Nanobody design against a Fusobacterium FeoA family protein

Target, a FeoA family protein from Fusobacterium: MYPLYFCKKNKKLIIKEVKGSKNNIEKCVSRGFIPGTEISIQREEGENLVVFLNSSYFILSKELAFFIFVEEVKES

Starting nanobody, numbered sequentially along the chain: QVQLQESGGGLVQPGGSLRLSCAASGRTFSRYIMGWFRQAPGKGREFVASISGSGSITDYTDSVKGRFTISRDNAKNTMYLQMNNLKPEDTATYYCAREPLRTSYDADDDDGHWGQGTQVTVSS

Folding the sequences together gives this model.
Amino acid sequence: MYPLYFCKKNKKLIIKEVKGSKNNIEKCVSRGFIPGTEISIQREEGENLVVFLNSSYFILSKELAFFIFVEEVKES
Amino acid sequence: QVQLQESGGGLVQPGGSLRLSCAASGRTFSRYIMGWFRQAPGKGREFVASISGSGSITDYTDSVKGRFTISRDNAKNTMYLQMNNLKPEDTATYYCAREPLRTSYDADDDDGHWGQGTQVTVSS
Repeated sequence: MYPLYFCKKNKKLIIKEVKGSKNNIEKCVSRGFIPGTEISIQREEGENLVVFLNSSYFILSKELAFFIFVEEVKES
Repeated sequence: QVQLQESGGGLVQPGGSLRLSCAASGRTFSRYIMGWFRQAPGKGREFVASISGSGSITDYTDSVKGRFTISRDNAKNTMYLQMNNLKPEDTATYYCAREPLRTSYDADDDDGHWGQGTQVTVSS
């Protein structure tokens, strides 16, 4: 389980845990960043990541991404 | 030339301390989130600690909280891991890592960098 932040772009990842303050967790949940959801990083722009999740693109601050933990989805 | 180079590993008795260093090349060290990971024989690589570019935000895996401290000196392009009260279960190869470059306009995107690793052995 790795912070999202250290993952390669365009990899299929699954959110396992969101750490941090109650406020940050609520921000993540309201945008669909919850355990069990697939996510991939498309690129970064300044201090933000552009991520693909729930068939849509979202802007995710690096500050929030710091506490989102994922695993790579390995397909054989 | 290696872009990330770990040092400071060694053999230490339980309860002892070590300080790992990660020297980075490049002019923009202070922009990158950096981290420490470790890998014990026969196990996967696991997250140990991370630190934001300015050093203002840090995080640790639960098993090292209160014993390990991550820090950085951006003037020296160096990150540190102070490991206190070491335990046999801390035995692993420790790697420093830099976050990937994922810019939308940069054709030279990279997938991040990992150091070569430094061995830490905690054994009586």

All structures and binding outcomes here were computed, and none was measured.

Round 1 tried E99G+S104Q in the binder's CDR3. E99 had rested on target Y5 and paired with K62, close to the like-charged E44, while S104 had no steady contact. The pair seemed to diminish predicted affinity. No reliable pose emerged to explain why, and the starting design remained the incumbent.

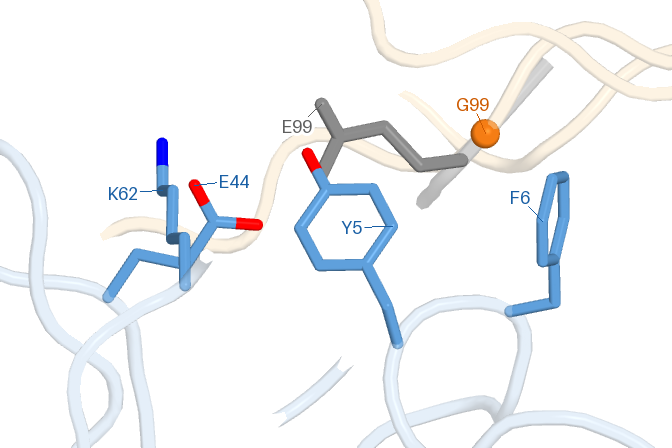
E99G near target Y5, F6, E44 and K62, with the old side chain gray, the new one orange and target residues blue. In every panel, a dashed line is a polar contact in that particular model; the text goes by what most predictions agree on, which may be fewer bonds.

Round 2 tried I57L+P100Y. In CDR2, I57 had touched target E63, F66 and F67; in CDR3, P100 had touched target F6 and K8. The predicted verdict on binding was an improvement, and both replacements were carried forward. L57 kept the two phenylalanines, and Y100 added target C7, although binder R102 lost a salt bridge to target E44. The larger ring may have covered this loop better, but neither replacement was tested alone.

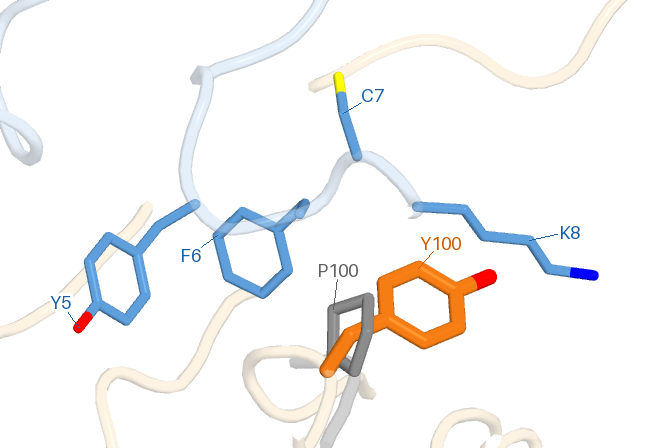
P100Y beside target Y5, F6, C7 and K8.

Round 3 tried S50G+Y105M. CDR2's S50 had lain against target F66, and CDR3's Y105 had no consistent contact. Next to the incumbent, the variant was predicted to bind far worse and was dropped. Its pose was uncertain, so lost packing on F66 and altered loop support were only possible explanations.

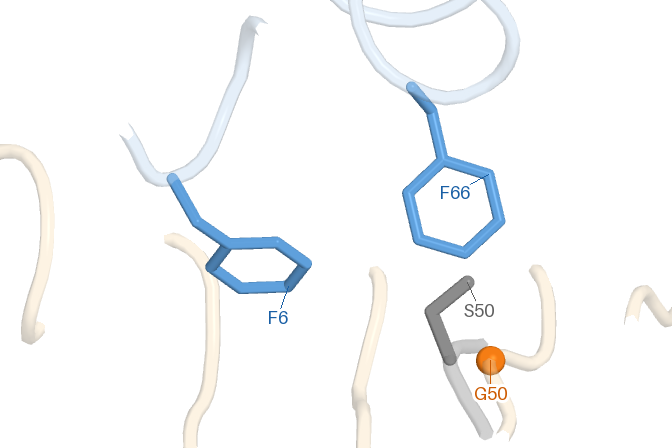
S50G near target F6 and F66.

Round 4 tried G35A+E99H+Y100R. G35, in CDR1, had grazed target F6; E99 had met target Y5 and K62, and Y100 had covered target F6, C7 and K8. The set seemed to cut predicted affinity sharply and was discarded. With no dependable pose, the loss could not be assigned to any one replacement.

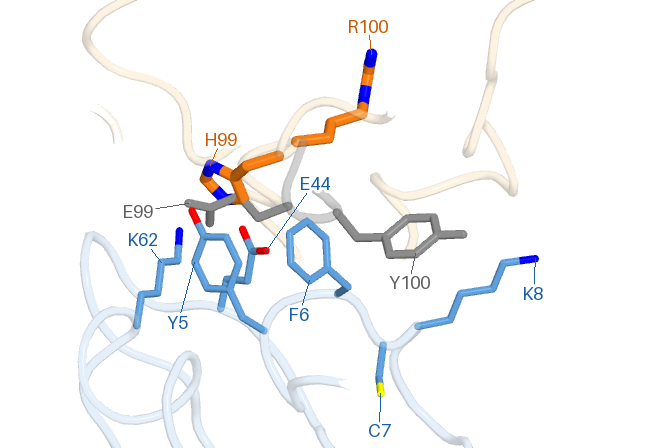
E99H+Y100R among target Y5, F6, C7, K8, E44 and K62.

Round 5 tried I51W+L57F+E99F. CDR2's I51 had only brushed target F66, L57 had packed against target F66 and F67, and E99 still met target Y5 and K62. The computed verdict was much weaker binding, and the incumbent stood. No convincing complex formed, perhaps because three new aromatic rings demanded too much room.

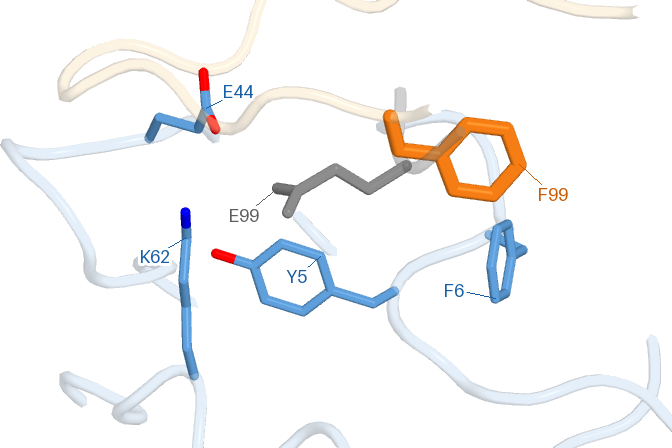
E99F, overlaid on the earlier pose, with target Y5, F6, E44 and K62.

Round 6 tried I33V in CDR1, where isoleucine had contacted target Y5, F6 and F66. The variant was predicted to bind better than the incumbent and succeeded it. Valine kept all three partners with one carbon fewer, which may have let this aromatic cluster sit more comfortably. The other changes did not explain the gain: binder E99 lost its salt bridge to target K62, and binder R102 came near that like charge.

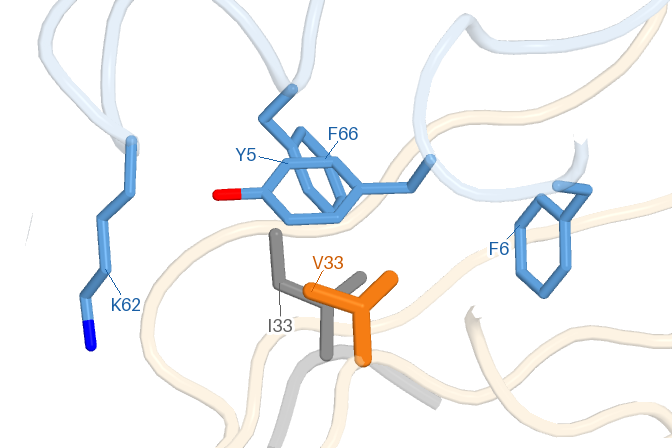
I33V with target Y5, F6, K62 and F66.

Round 7 tried G35P+R102Y. G35 had lain just within reach of target F6, and CDR3's R102 now formed salt bridges with target E44 and E47. The pair seemed to diminish modelled affinity greatly and was rejected. No trustworthy pose resulted. Proline could have distorted the strand at position 35, but its effect was not separated from the tyrosine's.

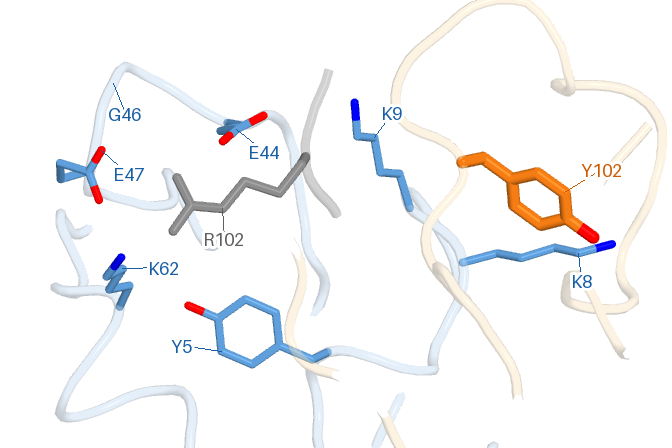
R102Y, overlaid on the earlier pose, near target Y5, K9, E44, E47 and K62.

Round 8 tried L101Y+R102H in CDR3. L101 had packed against target Y5, I41 and L49, while R102 had paired with target E44 and E47. Predicted binding held about steady, so the incumbent stayed. Y101 hydrogen-bonded to the backbone of target C7 and K8 and touched Y5, K9 and I41, whereas H102 only skimmed target K9 and E44. The tyrosine's gains may have offset the lost salt bridges.

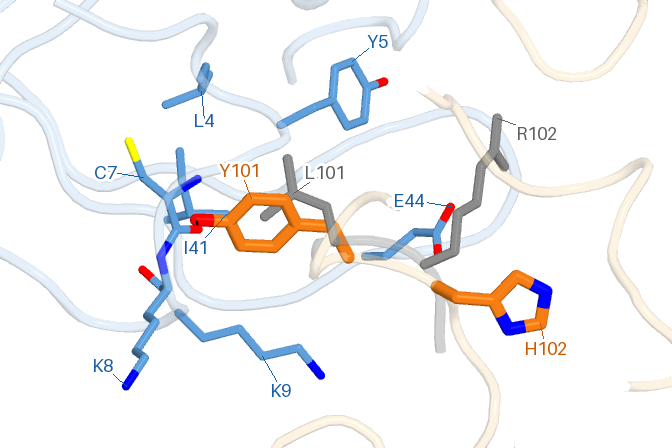
L101Y+R102H with target Y5, C7, K8, K9, I41 and E44.

Round 9 tried G35A alone, at the glycine's glancing contact with target F6. Against the incumbent, the variant was predicted to bind far worse and was set aside. It gave no reliable pose. That one methyl group was enough suggested there was no spare room beside F6, and changing this glycine could also account for the losses in rounds 4 and 7.

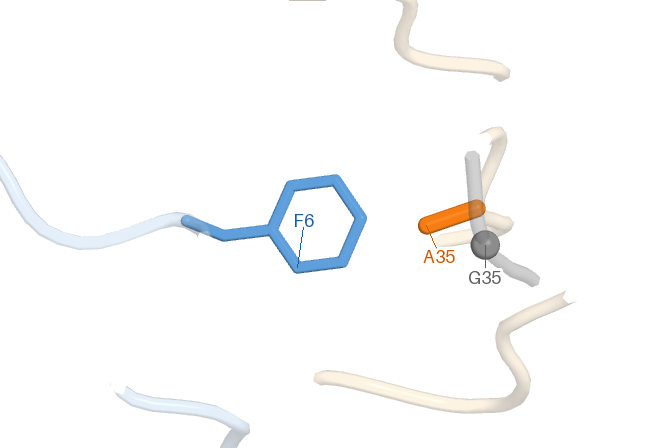
G35A beside target F6.

Round 10 tried D59I+L101Y. CDR2's D59 had formed a salt bridge with target K19 and touched F69, and L101 had rested on target Y5, I41 and L49. The pair seemed to leave predicted affinity roughly intact and was not adopted. I59 packed against target K19, F66, F67 and F69, possibly making up for the salt bridge and a lost backbone hydrogen bond from binder Y60 to K19. This time Y101 found no steady partner, so its contacts in round 8 apparently depended on context.

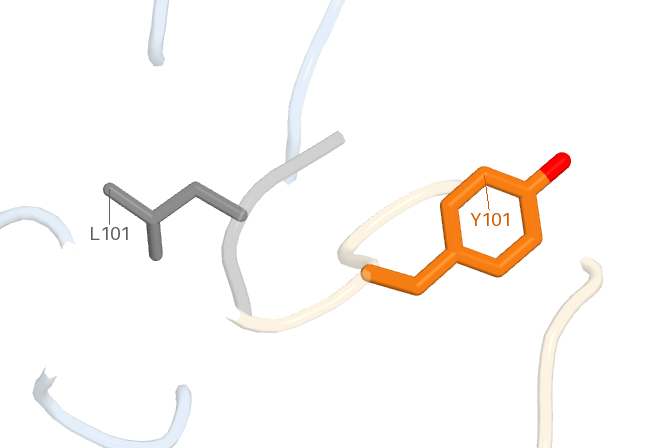
L101Y, with the old binder overlaid on the new pose and no target residue close enough to draw.

Round 11 tried T58D+Y100A. CDR2's T58 had brushed target F66 and F67; Y100 had covered target F6, C7 and K8 and shared a backbone hydrogen bond with Y5. The modelled verdict was a large loss of binding, and the incumbent was kept. A100 preserved the hydrogen bond but packed only on C7, and binder L101 left target Y5 and I41. Removing the ring was a plausible cause, though D58, a new charge grazing F66, may have contributed.

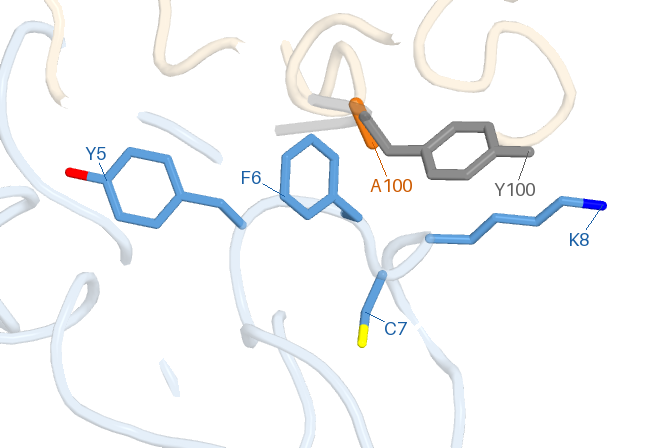
Y100A with target Y5, F6, C7 and K8.

Round 12 tried Y100P+L101G+R102L. These CDR3 residues had engaged, respectively, the target's Y5 to K8 loop, its Y5, I41 and L49 patch, and its E44 and E47. Next to the incumbent, the variant was expected to bind worse and was dropped. P100 touched only target F6 and lost the backbone bond, G101 had no lasting contact, and L102 reached target K9, I41 and E44. That new packing apparently could not repay the lost coverage and polar bonds.

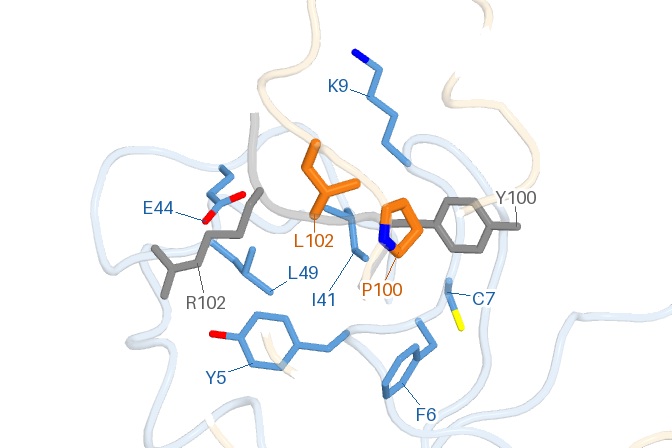
Y100P+R102L, with the old binder overlaid on the new pose, near target Y5, F6, K9, I41 and E44.

Round 13 tried D59K+D110N. D59 had paired with target K19, and CDR3's D110 with target K8. The replacements seemed to lower predicted affinity steeply and were not kept. Both salt bridges vanished, as did binder Y60's hydrogen bond to K19, and K59 lay against target K19, F66 and F69. Since isoleucine had been tolerated at 59, charge repulsion or the lost K8 pairing seemed likelier causes than simply removing D59's charge.

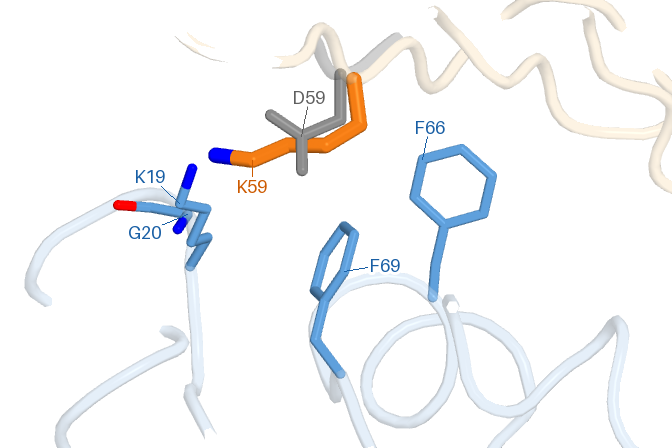
D59K with target K19, G20, F66 and F69.

Round 14 tried L57K, where leucine had contacted target E63, F66 and F67. The predicted verdict was far weaker binding, leaving the incumbent in place. No credible pose was found. Despite the nearby glutamate, a charged side chain probably suited the two phenylalanines poorly.

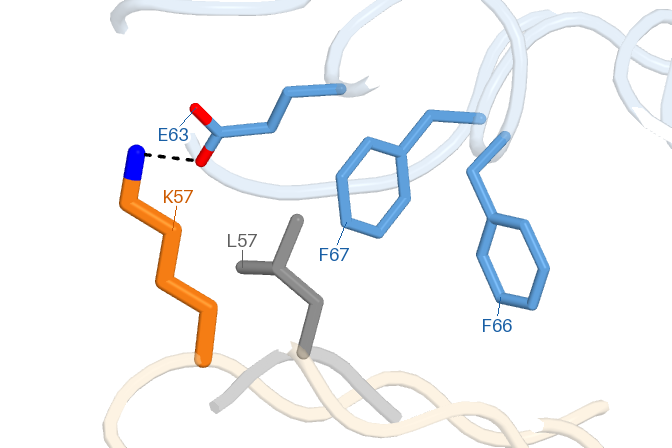
L57K with target E63, F66 and F67.

Round 15 tried E99G+R102Y+S104P. E99 had touched target Y5, R102 had paired with target E44 and E47, and S104 had no steady partner. The variant was predicted to bind far better than the incumbent and replaced it. Y102 hydrogen-bonded to the backbone of target L4, Y5 and C7, packed against Y5, K9, I41, R43 and L49, and made a backbone-to-backbone bond with E44. It took over the patch from binder L101, while binder R31 gained a salt bridge to target E44.

The tyrosine's combination of ring and hydroxyl seemed well matched to this site. G99 only grazed target Y5 and F6, and P104 made no steady contact, so they may have helped by shaping the loop. No replacement could take sole credit, especially as E99G and R102Y had each appeared in a losing combination.

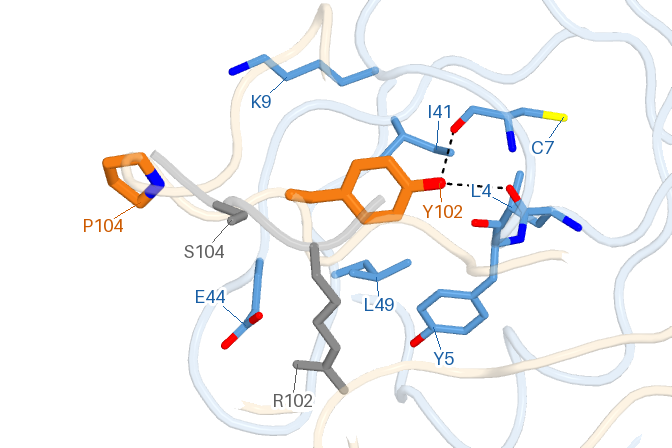
R102Y+S104P, with the old binder overlaid on the new pose, near target L4, Y5, C7, I41, E44 and L49.

Round 16 tried D108W, at a CDR3 aspartate that had lightly touched target K8 and K9. It seemed to reduce predicted affinity greatly and was rejected. W108 found no steady contact, and binder Y102 lost its hydrogen bond to target Y5 and its packing on L49. The bulky ring may have disturbed the loop, or the negative charge near the lysines may have mattered.

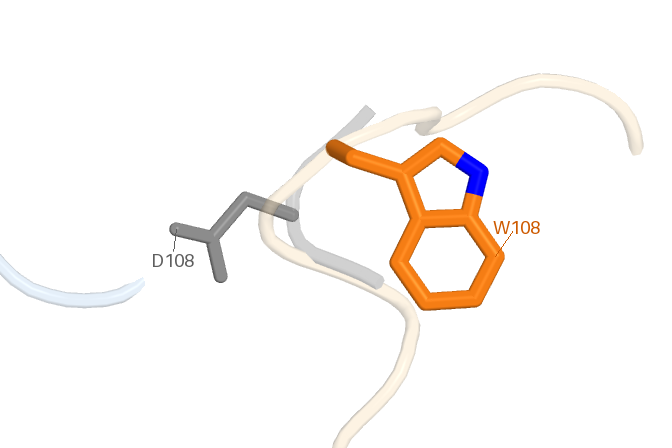
D108W, with the old binder overlaid on the new pose and no target residue close enough to draw.

The best design overall came from round 15 and carried I33V+I57L+E99G+P100Y+R102Y+S104P. It had a confidently modelled interface and was predicted to bind far better than the start.

Final nanobody: QVQLQESGGGLVQPGGSLRLSCAASGRTFSRYVMGWFRQAPGKGREFVASISGSGSLTDYTDSVKGRFTISRDNAKNTMYLQMNNLKPEDTATYYCARGYLYTPYDADDDDGHWGQGTQVTVSS

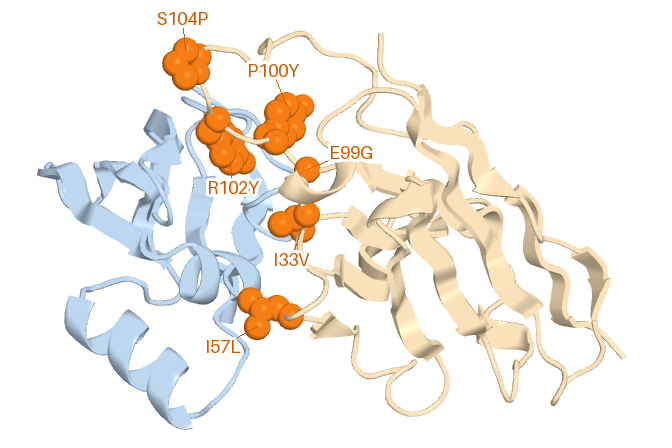
The final complex, with the target pale blue, the binder pale orange and side chains that differ from the start as orange spheres.

The predictions favored a binder that covered the target's aromatic residues closely and hydrogen-bonded to its loop backbone. The best arrangement placed binder Y100 over target F6, C7 and K8, and binder Y102 between the L4 to C7 backbone and the I41 and L49 patch, accompanied by G99 and P104. Valine was preferred to isoleucine at binder position 33, against target Y5, F6 and F66. Position 57 did well with an aliphatic side chain against target F66 and F67, while framework F37 and F47 covered target Y2, P3, F6 and F69. Position 59 accepted either aspartate pairing with target K19 or hydrophobic packing.

Single replacements argued against enlarging binder G35, putting lysine at 57 or putting tryptophan at 108. Less directly, the combined replacements favored keeping binder S50, the ring at 100 and D110, and avoiding a positive charge at 59 opposite target K19.